The target is a T9SS type A sorting domain-containing protein from Mangrovimonas sp., and the sequence used here may be just one domain of it. The binding site combines strands bearing aromatic and aliphatic side chains with loops that carry several charged and polar groups.

Target sequence: MKIKCYYQNQELTVSSQNTITAIHIYDLNGKVFYAIEPKKNNLTISLIDFNMASSVYIVKVQTQQGNFYKKFFVDKRFN

The binder is a nanobody (VHH) of 113 residues. Positions are numbered sequentially along each chain, not by an antibody scheme, and all mutations are in the nanobody.

Starting design: DVQLQASGGGSVQAGGSLRLSCVASQNLSRFAAMGWYRQVPGSQRERVALITLADIIYAGSVEGRFTISRDNAKNSIYLQMNNLKPEDSAVYYCRAIDIDSYWGQGTQVTVSS

Predicted structure:
């Protein structure tokens, strides 16, 4: 399972060989800020409209072949 | 296909109230966020109120005067606008957010002094 995931310019970009069935974004305490059920292999999520403190967050990418987790840092100076 | 139908705009004197409504063609649970934005001519749309999974976000200029709410059974969100000021005059748009942004047609709010 090969997934590319990176955060840049207030956007989270996800690319997967397998179809992405769900994406969740949450903080280290488990508070969910974003959840969608796309049916895409590639997508870009804008976080510019969301009130997210400067902190580490986790993205969970679900596919039929398994789940992928990545930590990323949000800098609220751009919100 | 997502369609949003906004209504409830109109004219009111300063200090008055209006309630905006927005009906979605889809179950609201599919969206990451829903809310209200407004635009005056020559400016970009600005966020007025947004319901997310984490919180409800208000523009500082409307906090305490506007209340956003949601009725999942009616696939609707609302904006109760109290103590309206002339500077609140704008075209108001409802918005739903998943990977894409979906916008309703604007509804004009005009507040006369």
């Amino acid at each position: 399972m090969k997934i590319k995931c990176y955060y840049q310019n207030q956007e989270l970009t996800v690319s997967s060989q397998n179809t992405i069935t769900a994406i969740h974004i949450y903080d280290l305490n488990g508070k969910v800020f974003y959840a969608i059920e796309p049916k895409k292999n590639n997508l870009t999520i804008s976080l510019i409209d969301f009130n997210m403190a400067s902190s580490v967050y986790i993205v969970k990418v679900q596919t039929q072949q398994g789940n992928f987790y990545k930590k990323f840092f949000v800098d609220k100076r751009f919100n | 296909d997502v369609q949003l139908q906004a209504s409830g705009g109109g004219s009111v004197q300063a200090g008055g109230s209006l309630r905006l409504s927005c009906v979605a063609s889809q179950n609201l649970s599919r969206f990451a966020a829903m809310g209200w934005y407004r635009q005056v001519p020559g400016s970009q749309r600005e966020r007025v109120a947004l319901i997310t999974l984490a919180d409800i976000i208000y523009a500082g200029s409307v906090e305490g005067r506007f209340t956003i709410s949601r009725d999942n059974a009616k696939n609707s969100i609302y904006l109760q606008m109290n103590n309206l000021k002339p500077e609140d005059s704008a075209v108001y748009y409802c918005r739903a957010i998943d990977i894409d942004s979906y916008w309703g047609q604007g509804t004009q709010v005009t507040v006369s002094s």

All structures and binding effects here are model predictions, and experiments might give different answers.

In the starting complex, the nanobody's Ala33, Thr52 and Ile57 gather around the target's Phe50, while its Ala32, Leu53 and Ala54 lie along the target's stretch from Val32 to Ala35. In CDR3, Ile99 covers the target's Ile36, Pro38 and Leu43, and the backbone of Asp98 hydrogen-bonds to the target's Tyr34. The target's Asp49 takes a salt bridge from the nanobody's Arg95 and hydrogen bonds from its framework residues Tyr37 and Arg47. Each mutant is built on the best design so far and compared with it.

The first mutant, A54T, is predicted to bind far more weakly. Ala54, in CDR2, rests against the target's Phe33, and with threonine there the complex has no reliable modelled arrangement. Threonine branches right beside the backbone, so even this modest enlargement may need more room than the site offers.

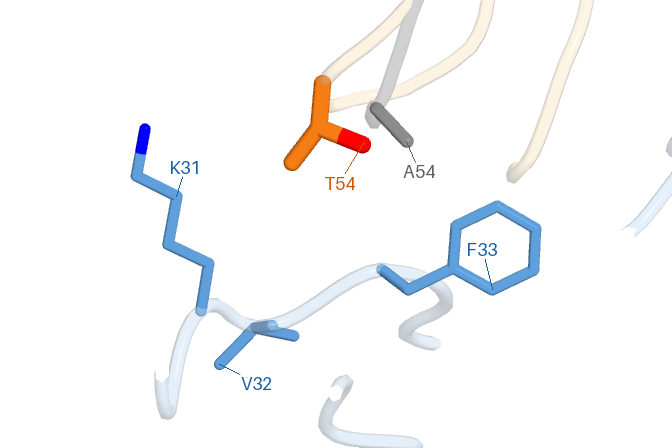
A54T near the target's Lys31, Val32 and Phe33, with the old side chain in gray, the new one in orange and target residues in blue. Here and below, any dashes link polar atoms that lie close in one sampled model; the description keeps to bonds found in a majority of the models.

With A33M, computed binding goes down sharply. The methyl group of Ala33, in CDR1, touches the target's Phe50, whereas the mutant cannot be placed on the target with confidence. Methionine is a good partner for aromatic rings in general, but it is probably too long for a position already so near the ring.

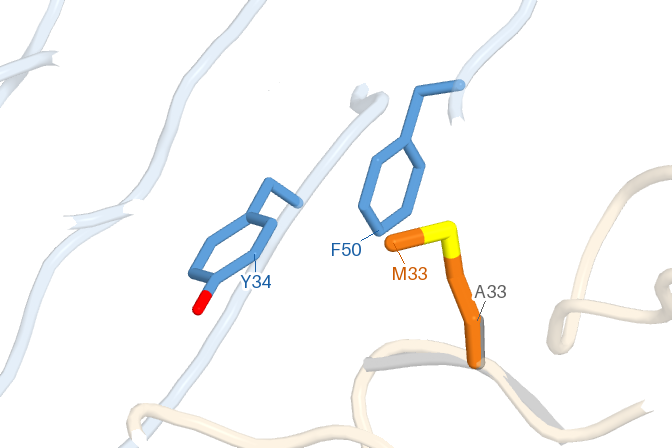
A33M, overlaid on the earlier design's pose, with the target's Tyr34 and Phe50.

For A32F+A54W, the predicted effect is strongly negative. Ala32 of CDR1 ordinarily meets the target's Tyr34, and Ala54 its Phe33, but with both enlarged no dependable binding mode emerges. Crowding is plausible, although a double mutant cannot show which ring is responsible.

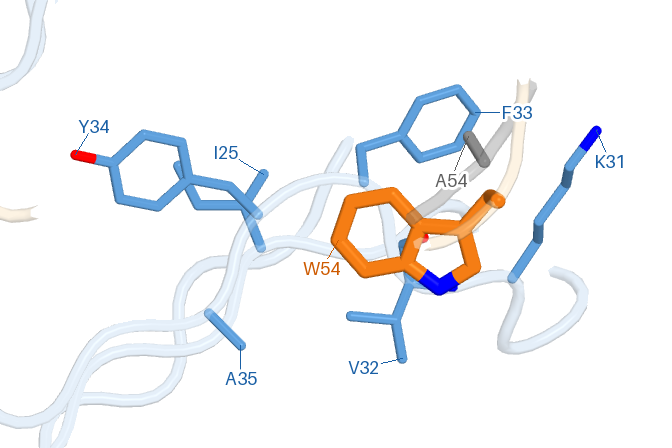
A54W, overlaid on the earlier design's pose, with the target's Ile25 and Lys31 through Ala35.

A32F alone is also predicted to bind much worse. The alanine's contact with the target's Tyr34 gives way to an uncertain pose, so this mutation is damaging without any help from Trp54. A neighboring aromatic ring offers stacking only if there is space for a second ring, and here there seems to be none.

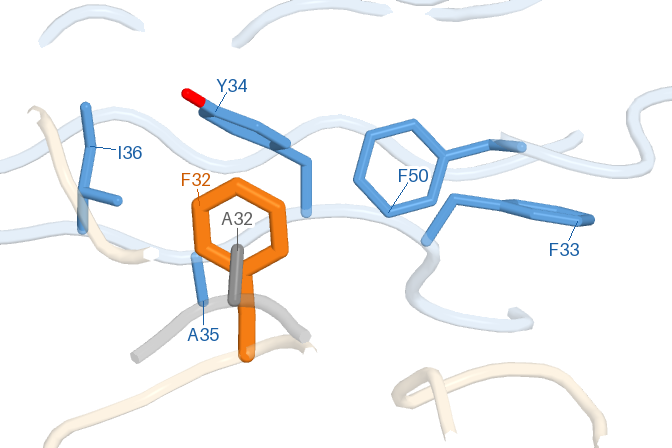
A32F with the target's Phe33 through Ile36 and Phe50.

Predicted affinity falls steeply for A32F+T52Y. Tyrosine replaces the CDR2 threonine that lies against the target's Phe50, and again the nanobody finds no convincing position. Since A32F is harmful by itself, we learn only that Tyr52 does not rescue it.

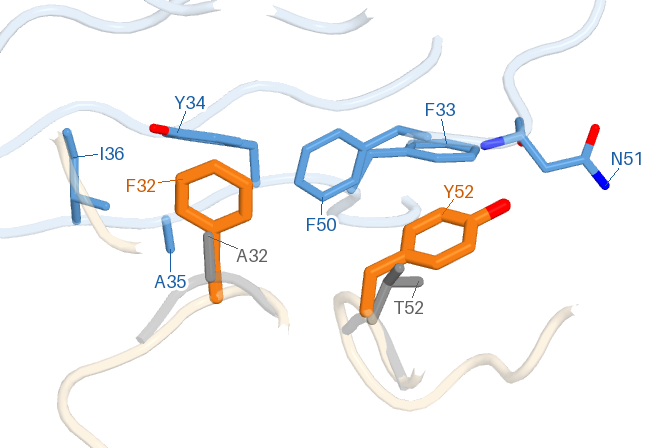
A32F+T52Y, overlaid on the earlier design's pose, with the target's Phe33 through Ile36, Phe50 and Asn51.

The mutant D55L+D100E is predicted to bind far more weakly. Both aspartates are peripheral: Asp55 of CDR2 grazes the target's Asn51, and Asp100 of CDR3 just reaches its Lys40. Such light contacts do not explain why the mutant lacks a trustworthy pose, and the two mutations cannot be judged separately. The starting design is still the best so far.

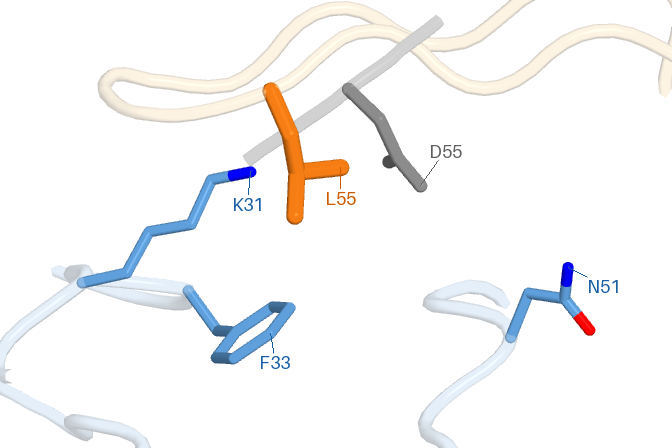
D55L with the target's Lys31, Phe33 and Asn51.

With D100Y, predicted affinity rises. Tyrosine makes only glancing contact with the target's Lys40, as aspartate did, so the contacts leave the gain unexplained. An aromatic ring can lie along a lysine side chain and its hydroxyl can accept a hydrogen bond, but neither is established in this mutant. D100Y is carried forward in the new best design.

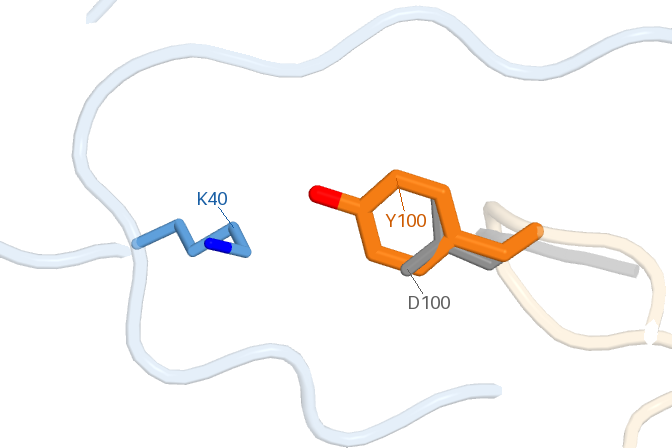
D100Y with the target's Lys40.

T52G+I57K has a large negative predicted effect. In the best design so far, these CDR2 residues touch the target's Phe50 and Asn51, respectively, while the mutant's placement is unresolved. Glycine removes a packing side chain and lysine puts a charge in place of a hydrophobic one. Either could disturb this part of the interface.

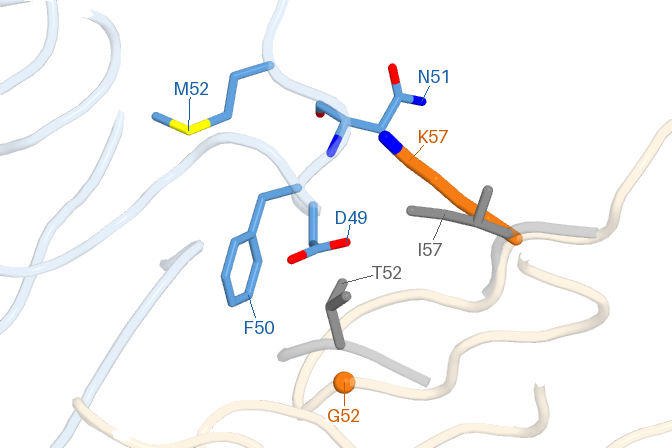
T52G+I57K, overlaid on the earlier design's pose, with the target's Asp49, Phe50, Asn51 and Met52.

Computed binding goes down with A32S+L53I. In the best design so far, Ala32 touches both Tyr34 and Phe50 of the target. Serine keeps Tyr34 and hydrogen-bonds to the backbone of the target's Ala35, but loses Phe50. Ile53 retains the leucine's contacts with the target's Val32, Tyr34 and Ala35 and adds Phe33, while the nanobody's Tyr100 gains a hydrogen bond to Lys40. The lost nonpolar contact may outweigh these additions, though the isoleucine could also be at fault.

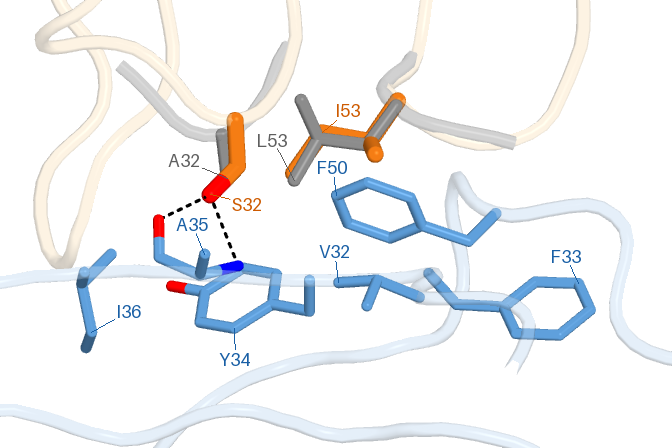
A32S+L53I with the target's Val32 through Ile36 and Phe50.

D55G is predicted to bind more tightly. In the best design so far, Asp55 hydrogen-bonds to the target's Asn51, and glycine has no lasting contact with the target at all. Elsewhere, however, the nanobody's Ile97 settles against Phe50 and its Tyr100 hydrogen-bonds to Lys40. Glycine allows backbone angles that other residues resist, which may let the nanobody seat itself differently. The mutation is kept alongside D100Y.

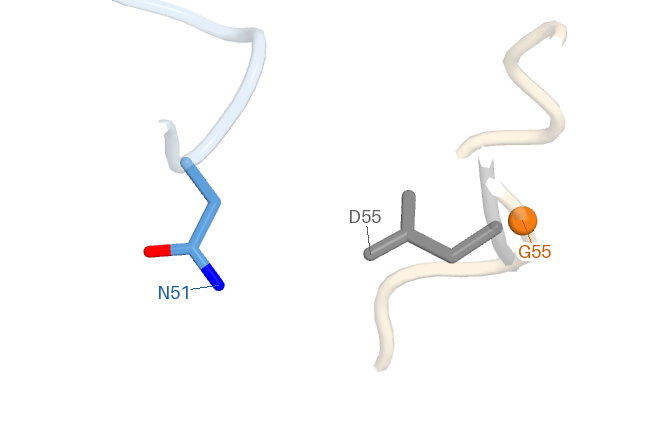
D55G with the target's Asn51.

For L53P+I99W, the predicted effect is positive. Pro53 keeps the target's Val32 and Tyr34 and exchanges Ala35 for Phe33. Trp99 covers the target's Ile36, Lys40 and Leu43, as the isoleucine does in the best design so far, and also reaches Pro38. The hydrogen bond from the nanobody's Tyr100 to Lys40 disappears. Proline may stiffen CDR2, and the broad indole ring suits a largely nonpolar patch, but neither can be credited alone. Both join the best design so far.

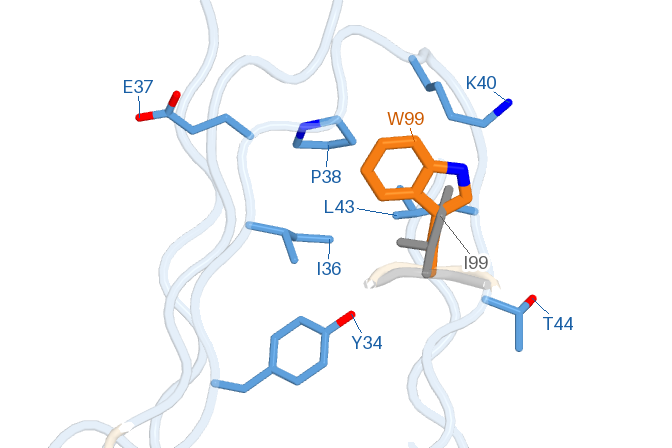
I99W with the target's Tyr34, Ile36, Glu37, Pro38, Lys40, Leu43 and Thr44.

F31L is predicted to bind much worse. Phenylalanine and leucine at this CDR1 position both only brush the target's Ala35, so direct contacts do not account for the loss. Perhaps the ring supports the shape of the loop that presents Ala32 and Ala33 to the target.

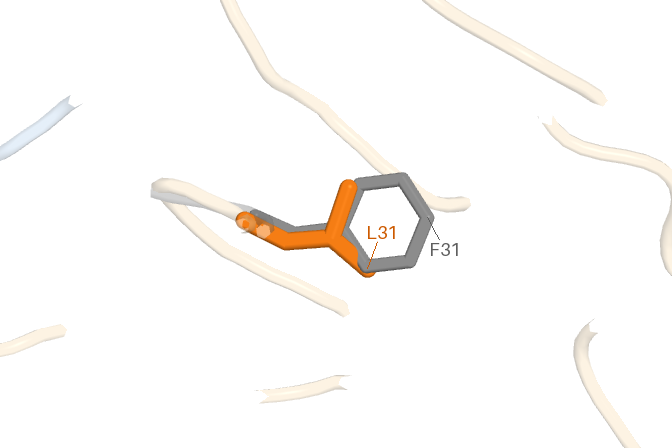
F31L, with no target residue near enough to be drawn.

With A32N, predicted affinity drops steeply. Like serine before it, asparagine keeps the target's Tyr34 and hydrogen-bonds to the backbone of Ala35 while giving up Phe50. The nanobody's Leu50 picks up a contact with that ring, evidently without making up the difference. Together with the phenylalanine and serine mutants, this suggests that position 32 needs a side chain that is both small and nonpolar. A new hydrogen bond need not repay the cost of stripping water from a polar group.

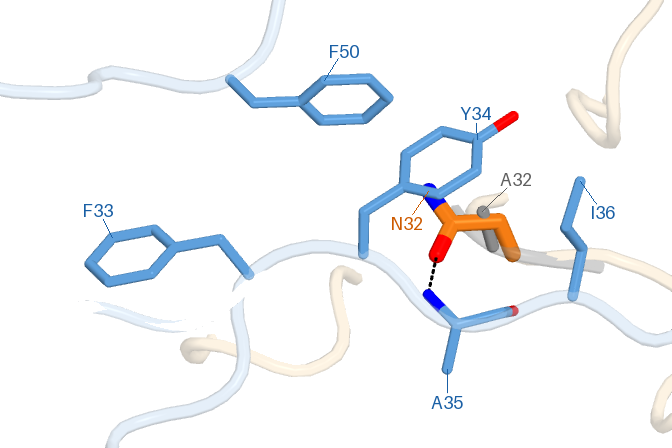
A32N with the target's Phe33 through Ile36 and Phe50.

The mutant T52S is predicted to bind more weakly. Serine still touches the target's Phe50, but the nanobody's Ile57 loses contact with that ring and its Leu50 with the target's Asp49. Serine is threonine minus a methyl group, so that methyl probably helps keep this face of CDR2 snug against the target.

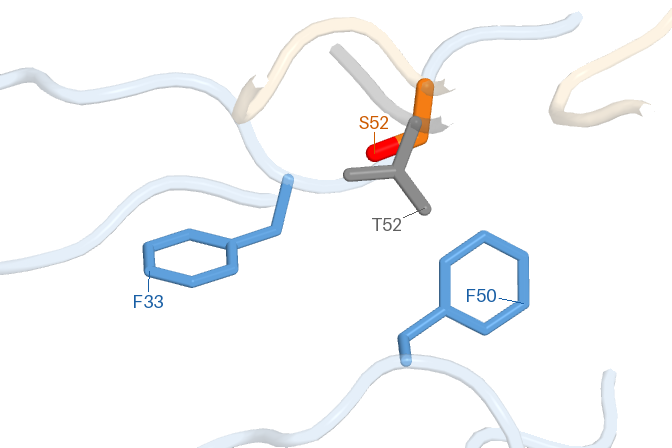
T52S with the target's Phe33 and Phe50.

For A54F, computed binding goes down by a wide margin. In the best design so far, Ala54 lies against the target's Phe33, and its backbone hydrogen-bonds to the target's Lys31 and to the backbone of Val32. The mutant yields no credible pose. Backbone pairing demands a close approach, which would explain why threonine and phenylalanine are both poorly tolerated, and is consistent with the tryptophan double mutant.

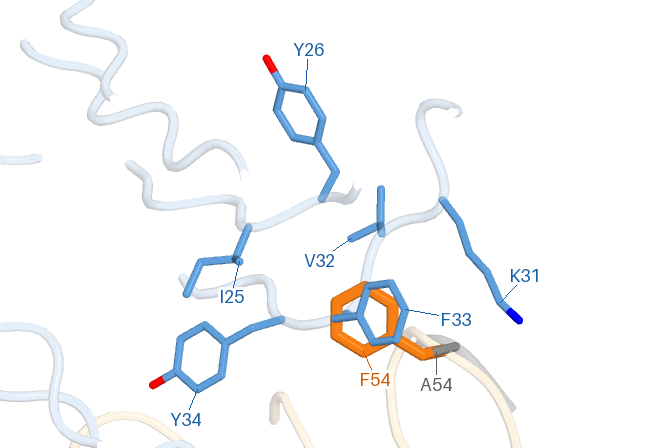
A54F, overlaid on the earlier design's pose, with the target's Ile25, Tyr26 and Lys31 through Tyr34.

L28I+G55E leaves predicted affinity about the same. Position 28, in CDR1, has no persistent target contact with either side chain. Glu55 restores a hydrogen bond to the target's Asn51, and the nanobody's Ile97 gains contact with Asp49 while its Ile57 loses Phe50. These shifts may offset one another. Glycine is thus not the only workable residue at position 55, at least alongside Ile28, but neither mutation is kept.

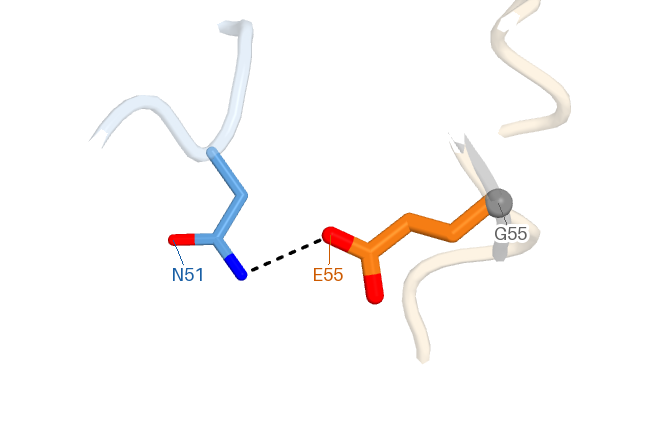
G55E with the target's Asn51.

The best design overall is L53P+D55G+I99W+D100Y. It is predicted to bind far better than the starting design, with a confidently modelled interface.

Final design: DVQLQASGGGSVQAGGSLRLSCVASQNLSRFAAMGWYRQVPGSQRERVALITPAGIIYAGSVEGRFTISRDNAKNSIYLQMNNLKPEDSAVYYCRAIDWYSYWGQGTQVTVSS

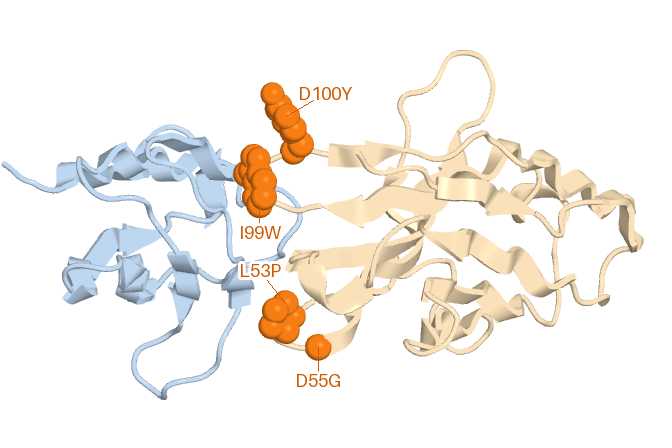
The whole final complex, with the target in pale blue, the nanobody in pale orange and the side chains that differ from the start as orange spheres.

For this target, the predictions favor a close fit of small side chains against Phe33, Tyr34 and Phe50. On the nanobody, that means alanine at positions 32, 33 and 54, with the backbone of residue 54 able to pair with the target, and threonine at 52, with Ile57 and Ile97 completing the packing around Phe50. The target's Asp49 is held by the nanobody's Arg95, Tyr37 and Arg47, and its Tyr34 by the backbone of Asp98, although none of these residues is tested by mutation.

The predictions also favor tryptophan at nanobody position 99, over the target's Ile36, Pro38, Lys40 and Leu43, together with proline at 53. At the rim, they prefer tyrosine at 100 and glycine at 55 to the original aspartates. They weigh against enlarging any of the three alanines, putting a polar group at 32, trimming Thr52, or exchanging Phe31 for leucine, however little that residue touches the target.